Student: What is the target, and where does the binder sit?

Tutor: It is MraZ, a transcriptional regulator from Bacillota. A helical minibinder of 94 residues lies across a site of helices, strands and loops that includes the end of the target chain. Every verdict on binding comes from a predicted interface, so structures and outcomes alike are computed, not measured.

Student: The target sequence is: MALFIGDFPHTLDDKGRLIMPSKFRNELGTNFVVTRGLEGCLFVFTERKWTEFTEQLNSKGFSKKDVRSITRFFCSCAMNADLDKQGRFLVNKNLREFAEIERDVMIIGVSDRIEIWSKEKWDEYSKAEYSDDNIMSERFDGLDF

The starting binder is: SKKEKKKKIKKFLKKLLDLFREEKEALKKRIGKDASFLVDEVERSLKELVETQDKKVKKSLLFLLEFLIEVTTPYASPTFKKIYDKVKKAFKND

Backbone model:
Amino acid sequence: MALFIGDFPHTLDDKGRLIMPSKFRNELGTNFVVTRGLEGCLFVFTERKWTEFTEQLNSKGFSKKDVRSITRFFCSCAMNADLDKQGRFLVNKNLREFAEIERDVMIIGVSDRIEIWSKEKWDEYSKAEYSDDNIMSERFDGLDF
Amino acid sequence: SKKEKKKKIKKFLKKLLDLFREEKEALKKRIGKDASFLVDEVERSLKELVETQDKKVKKSLLFLLEFLIEVTTPYASPTFKKIYDKVKKAFKND
């Protein structure tokens, strides 16, 4: 099982390529998948994790309508990728537009996946989430059965 | 006693649903426009659970919440986890 931890700032080149942090390259392997994530980031999965993720989407837990919608969200924009000799991979235009990536990114390890965020959005979400999201979730603390 | 327990659970879940509805638009903004249908589905499933307390509805809602906890960042997932825990606790003695 791949394990990805840490955060690594990088920049997109004029051809739409990013350098994968060297720490992640061996565990990421070949034929990895880049797709839409939630919260406006990109998810990066190893080939093995992608298979597991898509199997989870087709599990009996979801309604058939939900399976279709979730599958379309993650699979329709998914691209296969490999690293070149310099450790770079392409992020296609559609995924860059979805994640609002122009140049500066933050690449983070999230246990068994990698996420790619525009640096601006990552900074905004990190700062806002500490104050707004804690307040939101705390409102539920007062409800006890 | 069984009828009274069902009333207590319904009252609690209704309060939970009401609070979720107050936060719904913030959650949609957080999740992102293209995936906001997931927040709508949590609301719909929770509403159905309030009305029916059906075991299959509970199971589906908990599964959706587990999925959302896994695929959101630690900054967004606490809300989904708290909803998950409160639903699970309400039915613990079933």
């Amino acid at each position: 099982m791949a394990l990805f931890i840490g955060d690594f700032p990088h920049t997109l080149d004029d051809k739409g390529r990013l350098i994968m942090p060297s720490k992640f390259r061996n565990e990421l392997g070949t034929n990895f998948v880049v797709t839409r994530g939630l919260e406006g980031c990109l998810f990066v999965f190893t080939e093995r994790k992608w298979t597991e993720f898509t199997e989870q989407l087709n599990s009996k837990g979801f309604s058939k309508k939900d399976v279709r919608s979730i599958t379309r969200f993650f699979c329709s924009c998914a691209m296969n990728a490999d690293l070149d000799k310099q450790g770079r991979f392409l992020v296609n235009k559609n995924l860059r537009e979805f994640a609002e990536i122009e140049r500066d990114v933050m690449i983070i390890g999230v246990s068994d996946r990698i996420e790619i965020w525009s640096k601006e959005k990552w900074d905004e979400y990190s700062k806002a989430e500490y104050s707004d999201d804690n307040i939101m979730s705390e409102r539920f603390d007062g409800l006890d059965f | 006693s069984k009828k009274e327990k069902k009333k207590k659970i319904k009252k609690f879940l209704k309060k939970l649903l009401d609070l979720f509805r107050e936060e719904k638009e913030a959650l949609k903004k957080r999740i992102g426009k293209d995936a906001s249908f997931l927040v709508d589905e949590v609301e719909r499933s929770l509403k159905e659970l309030v009305e029916t307390q059906d075991k299959k509805v509970k199971k589906s809602l908990l599964f959706l919440l587990e999925f959302l906890i896994e695929v959101t960042t630690p900054y967004a997932s606490p809300t989904f986890k708290k909803i998950y825990d409160k639903v699970k606790k309400a039915f613990k003695n079933d």

What does the binder mutation K82A do?

Tutor: Lys82 hydrogen-bonds to target Ser137, touches Phe140 and forms a salt bridge with Asp141. The variant scores about the same as the start, which is retained. Alanine reaches only Ser137, but binder Lys86 picks up Asp141, perhaps compensating.

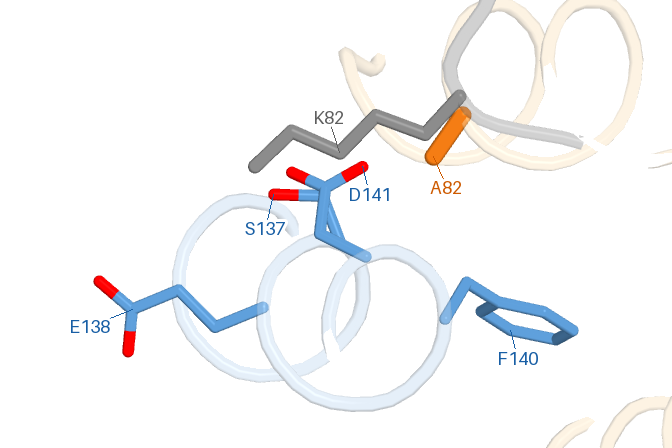
K82A, with the old side chain gray, the new one orange, and target Ser137, Phe140 and Asp141 blue. Each close-up shows one of several predicted models, with close polar atoms joined by dashes; a bond that most other predictions lack is treated as absent in the text.

Student: And L64V?

Tutor: Leu64 rests against target Phe62. Predicted binding is essentially unchanged, so leucine stays. Valine reaches the same ring, suggesting that a shorter nonpolar side chain suffices.

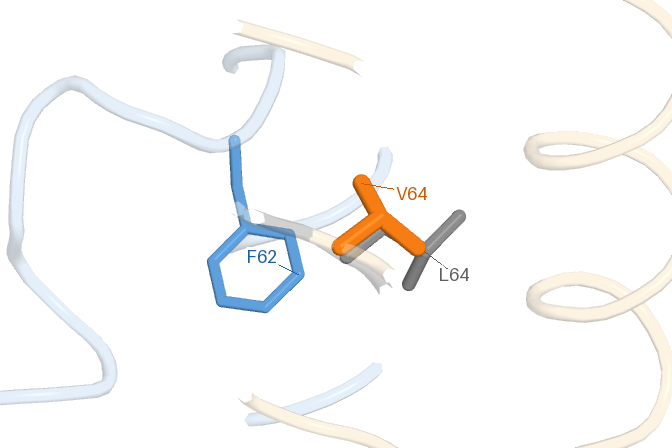
L64V beside target Phe62.

Student: What about K8M/A35M?

Tutor: Lys8 lies against target Phe145, and Ala35 against Phe73. The pair scores level with the start and is set aside. Met8 only grazes Phe145, while Met35 adds target Leu38 and Ile70, so gains and losses may cancel.

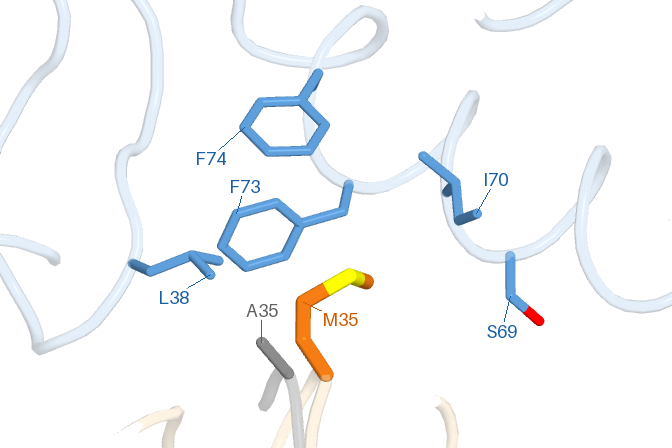
A35M among target Leu38, Ile70 and Phe73.

Student: How does R30F/T79K fare?

Tutor: Arg30 forms a salt bridge with target Glu39 and touches Tyr125, while Thr79 meets target Phe140. The modelled interaction gets weaker. Both replacements hardly reach the target, and binder Glu23 loses its bridge to Arg139. Either mutation could be responsible.

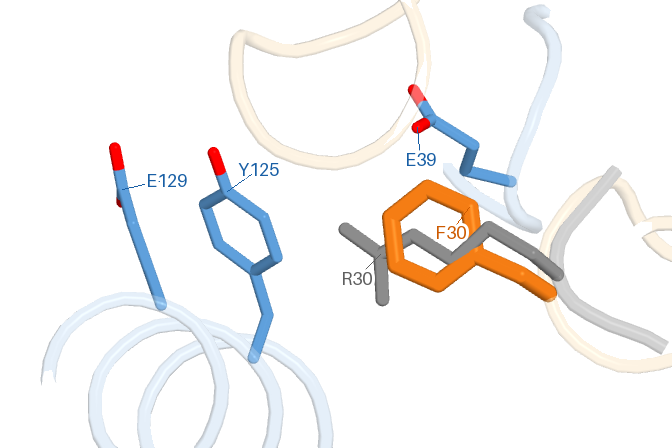
R30F near target Glu39, Tyr125 and Glu129.

Student: What happens with I31R?

Tutor: Ile31 touches target Leu38 and shares a backbone hydrogen bond with Glu39. This mutation is predicted to impair binding. Arginine still bonds to the Glu39 backbone but gives up Leu38, and binder Glu23 loses Met136 and Arg139. A long, charged side chain may fit poorly here.

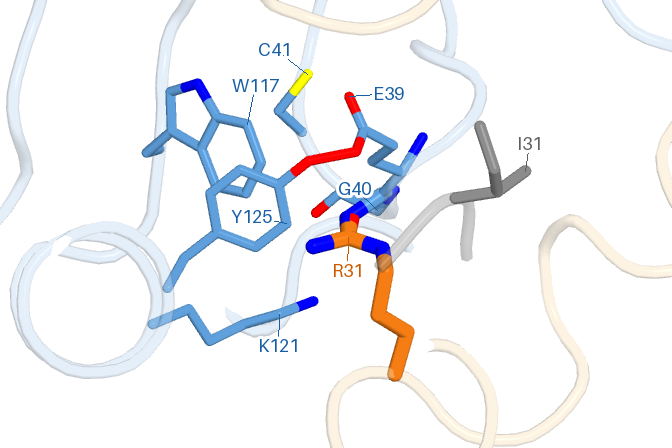
I31R near target Glu39, Trp117 and Tyr125, with the old binder laid onto the new pose.

Student: And F37Q/A76H?

Tutor: Phe37 sits against target Ser69 and Ile70, while Ala76 just brushes Glu39 and Asp133. The variant scores far below the start. It cannot be placed reliably, so its contacts are unknown. Lost aromatic packing is a plausible cause, but the histidine could also matter.

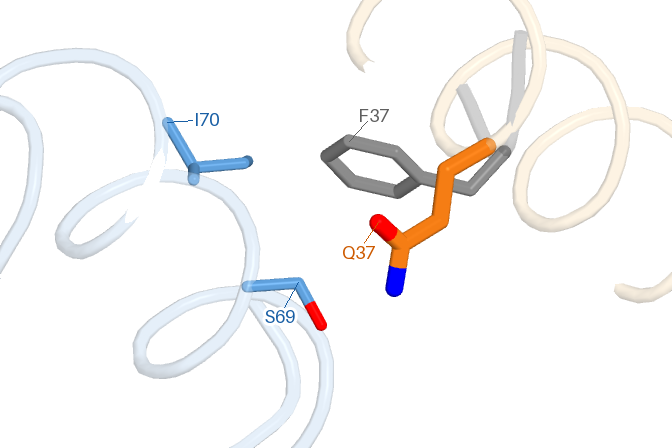
F37Q near target Ser69 and Ile70, with the variant laid onto the earlier pose.

Student: What about F37V/A76N?

Tutor: These replace the same ring on target Ser69 and Ile70 and the same lightly touching alanine. The modelled interaction gets much weaker, again without a dependable placement. Valine may be too small to stand in for phenylalanine, though neither variant separates the two positions.

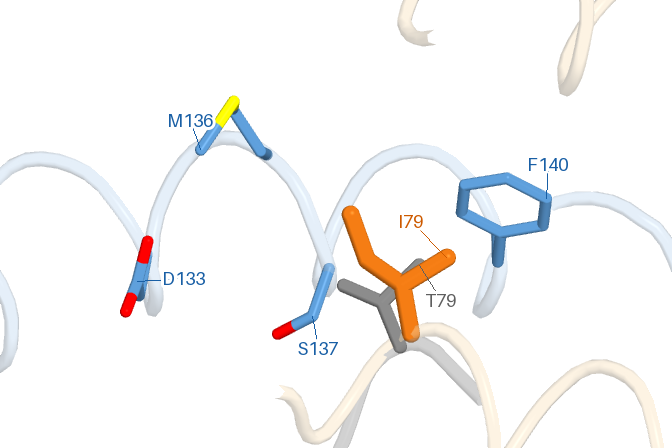
T79I, from the variant discussed next, near target Met136, Ser137 and Phe140.

Student: How about F63S/T79I?

Tutor: Phe63 contacts target Gly61 and Phe62, and Thr79 contacts Phe140. Predicted binding holds steady, and the start is kept. Binder Ser63 scarcely reaches the target, while Ile79 spreads across Met136, Ser137 and Phe140, possibly offsetting that loss.

Student: And L19M?

Tutor: Leu19 lies against target Arg139 and Phe140. The variant scores about the same and is not kept. Methionine trades Arg139 for Leu143, apparently an even exchange of packing.

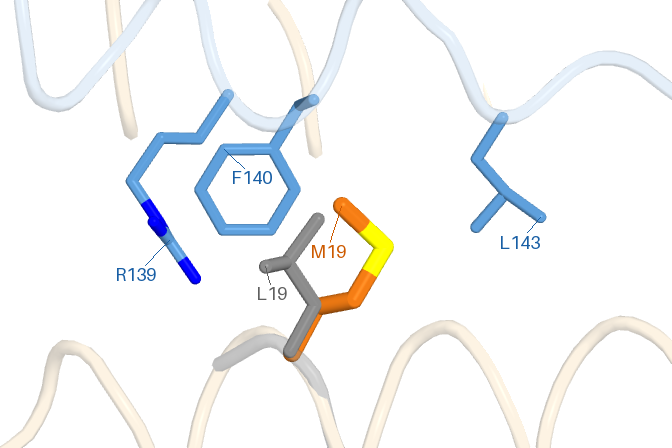
L19M beside target Arg139, Phe140 and Leu143.

Student: Where does F37V/A76N fall in the series?

Tutor: It comes here, after L19M, and its large predicted loss leaves the start as the best design so far.

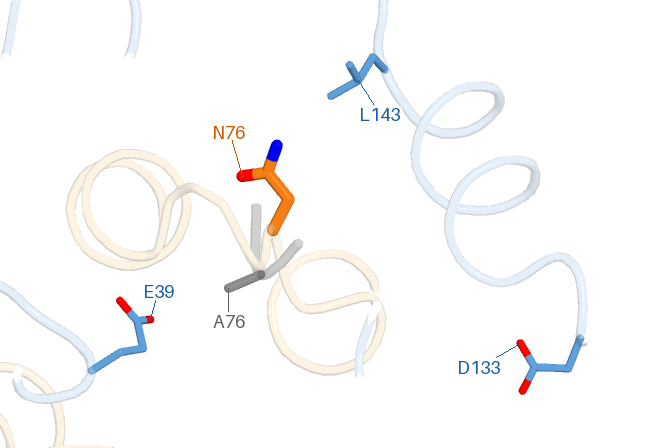
A76N near target Glu39, Asp133 and Leu143.

Student: What does F63S/V71F do?

Tutor: Phe63 touches target Gly61 and Phe62, and Val71 sits among target Leu38, Phe43 and Phe53. The pair is predicted to improve binding and becomes the best design so far. Serine keeps both neighbours, while Phe71 keeps valine's and adds Arg113. The larger ring probably fills this hydrophobic patch better, although V71F is never tested alone.

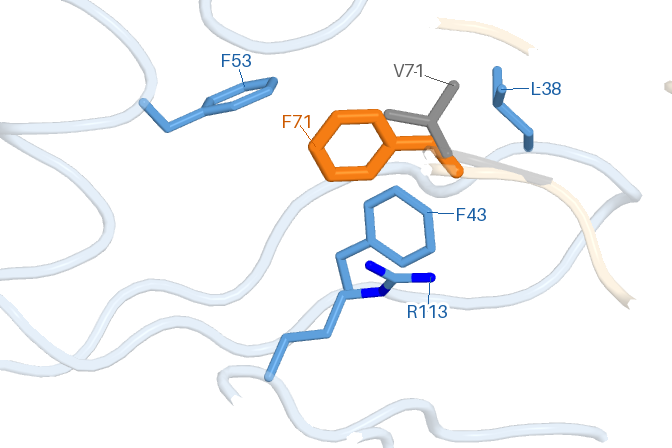
V71F among target Leu38, Phe43, Phe53 and Arg113.

Student: And S60Q on that background?

Tutor: Binder Ser60 hydrogen-bonds to the backbone of target Ser63. The modelled interaction gets stronger, and the mutation is carried forward. Glutamine lies against that serine instead, and binder Phe67 gains contact with target Lys60. The longer side chain may seat this target loop better.

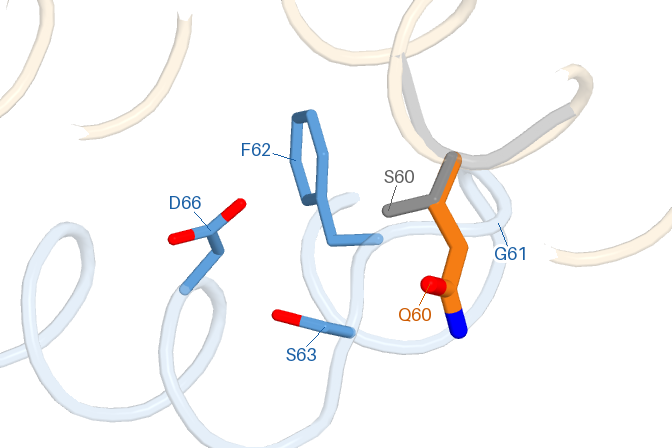
S60Q beside target Phe62, Ser63 and Asp66.

Student: What about Y75N?

Tutor: Tyr75 bonds to the backbone of target Tyr125 and touches Ala128 and Asp133. The variant scores on a par with the best design so far, so tyrosine stays. Asparagine retains only Asp133, suggesting that the ring's other contacts contribute little.

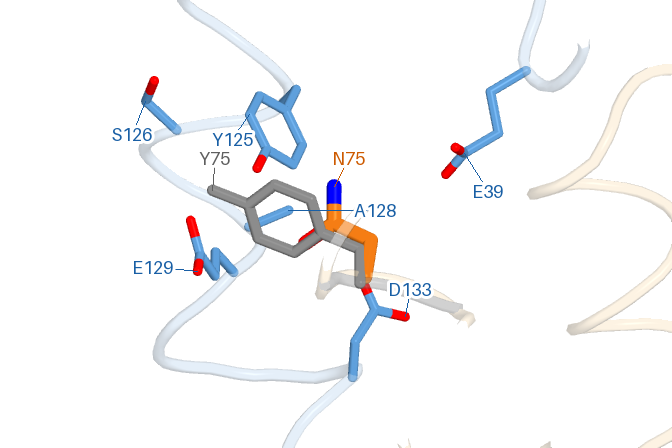
Y75N near target Tyr125, Ala128 and Asp133.

Student: How does E41S/A76L fare?

Tutor: Glu41 forms a salt bridge with target Lys65 but sits close to the similarly charged Asp66. Ala76 skims target Glu39 and Asp133. This variant scores above the best design so far and replaces it. Ser41 hydrogen-bonds to Asp66, and Leu76 rests on Glu39. Relieved repulsion, added packing or both could explain the gain.

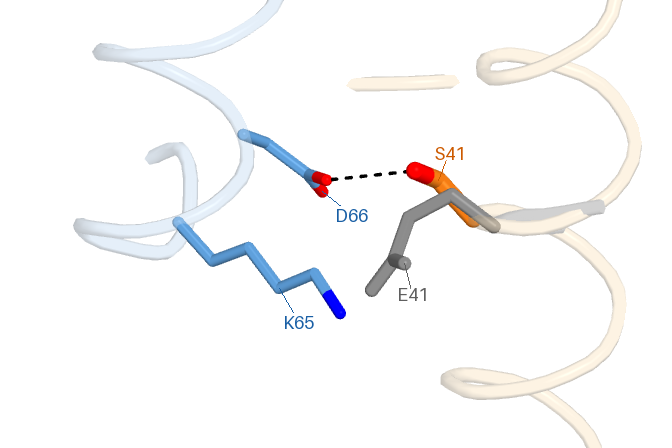
E41S beside target Lys65 and Asp66.

Student: And K89M?

Tutor: Lys89 now forms a salt bridge with target Asp144. The mutation is predicted to impair binding severely. Methionine finds no steady partner, the binder shifts, and its Ile9 and Phe12 lose contacts with the target's tail. The charge pair may help hold that tail, although the starting design lacks this bridge.

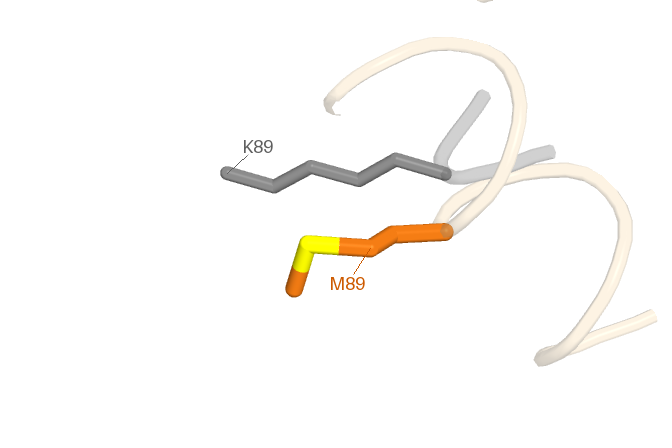
K89M, with the old binder laid onto the new pose and no target residue close enough to draw.

Student: What happens with E23Y/Y75K?

Tutor: Glu23 pairs with target Arg139 and touches Met136 and Phe140, while Tyr75 now meets Tyr130 and Asp133. Predicted binding hardly moves, and neither mutation is kept. Tyr23 retains Met136 and hydrogen-bonds to Arg139, perhaps substituting for the salt bridge. Lys75 settles against target Tyr125.

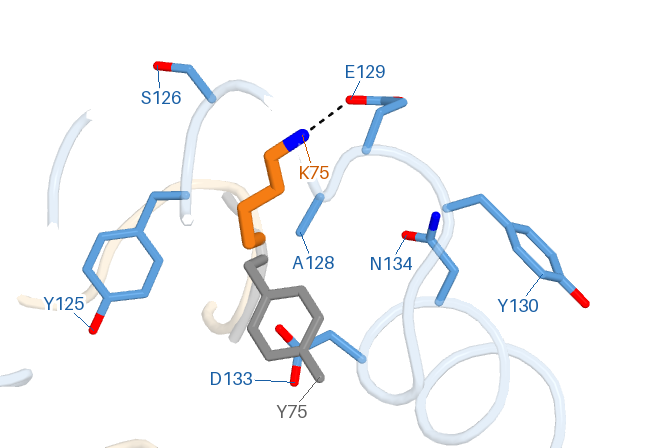
Y75K near target Tyr125, Tyr130 and Asp133.

Student: What about I31K/L76R?

Tutor: Both old residues meet target Glu39, Ile31 through its backbone and Leu76 through packing. The variant scores far below the best design so far. Lys31 forms salt bridges with target Glu39 and Glu129, and Arg76 touches Trp122, but binder Leu16, Ala35 and Thr73 lose packing. The new charges may disturb the surrounding fit, with neither singled out.

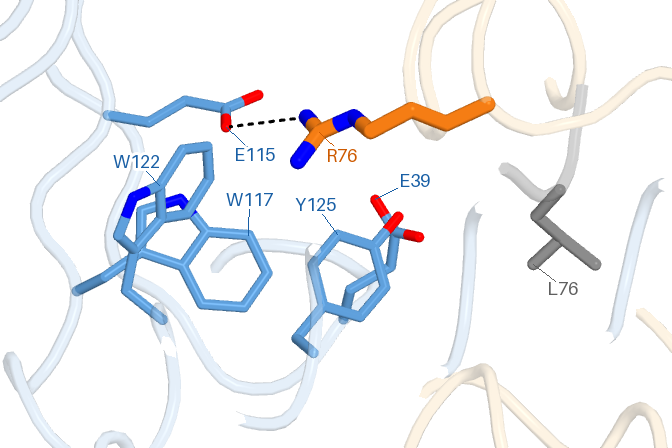
L76R near target Glu39, Trp117 and Trp122, with the old binder laid onto the new pose.

Student: And F71I/L76R?

Tutor: Phe71 contacts target Phe43, Phe53 and Arg113, and Leu76 contacts Glu39. The modelled interaction gets weaker. Yet Ile71 reaches target Leu38, Phe43, Phe53 and Phe74, and Arg76 forms a salt bridge with Glu39, so the contacts do not readily explain the result.

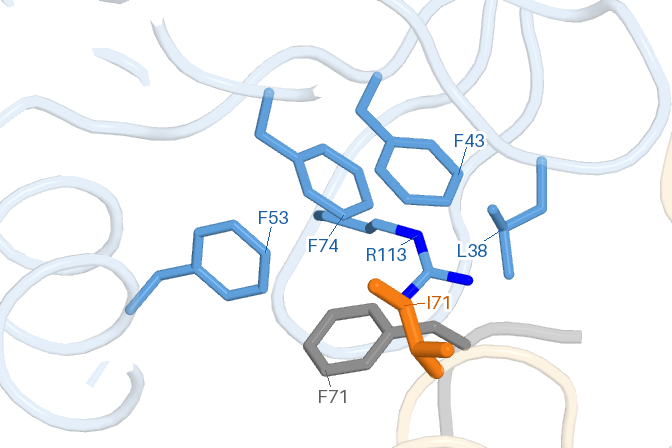
F71I among target Leu38, Phe43, Phe53, Phe74 and Arg113.

Student: Which design is best overall?

Tutor: The one carrying E41S/S60Q/F63S/V71F/A76L, which is predicted to bind far better than the start, with a confidently modelled interface. Its sequence is: SKKEKKKKIKKFLKKLLDLFREEKEALKKRIGKDASFLVDSVERSLKELVETQDKKVKKQLLSLLEFLIEFTTPYLSPTFKKIYDKVKKAFKND

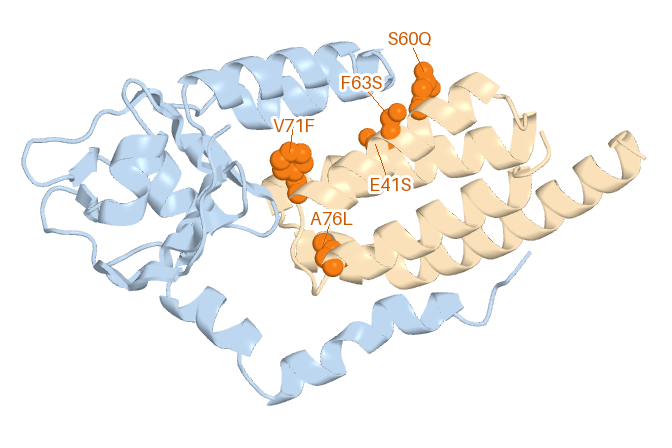
The final complex, with the target pale blue, the binder pale orange and side chains that differ from the start as orange spheres.

Student: So what does this target want from a binder?

Tutor: The predictions favor hydrophobic packing in two areas. Binder Phe37, Leu38, Phe67 and Phe71 cover the surface around target Phe43, Phe53, Phe62, Ile70 and Phe73. Binder Ile9, Phe12, Leu16 and Ile83 meet the target's tail at Phe140, Leu143 and Phe145. Many of these positions are never varied, so their importance is inferred from contacts.

Around them, the predictions favor glutamine at binder position 60 and lysine at 89, opposite target Asp144. They also favor a small, neutral residue at 41, facing target Asp66, together with leucine at 76. Binder positions 19, 64, 75 and 82 tolerate the substitutions tried.

They disfavor variants with long, positive side chains at 31 or 76, those without phenylalanine at 37, and the R30F/T79K pair, though most of that evidence comes from double mutations. An added salt bridge does not guarantee better predicted binding, so each one needs weighing against the packing around it.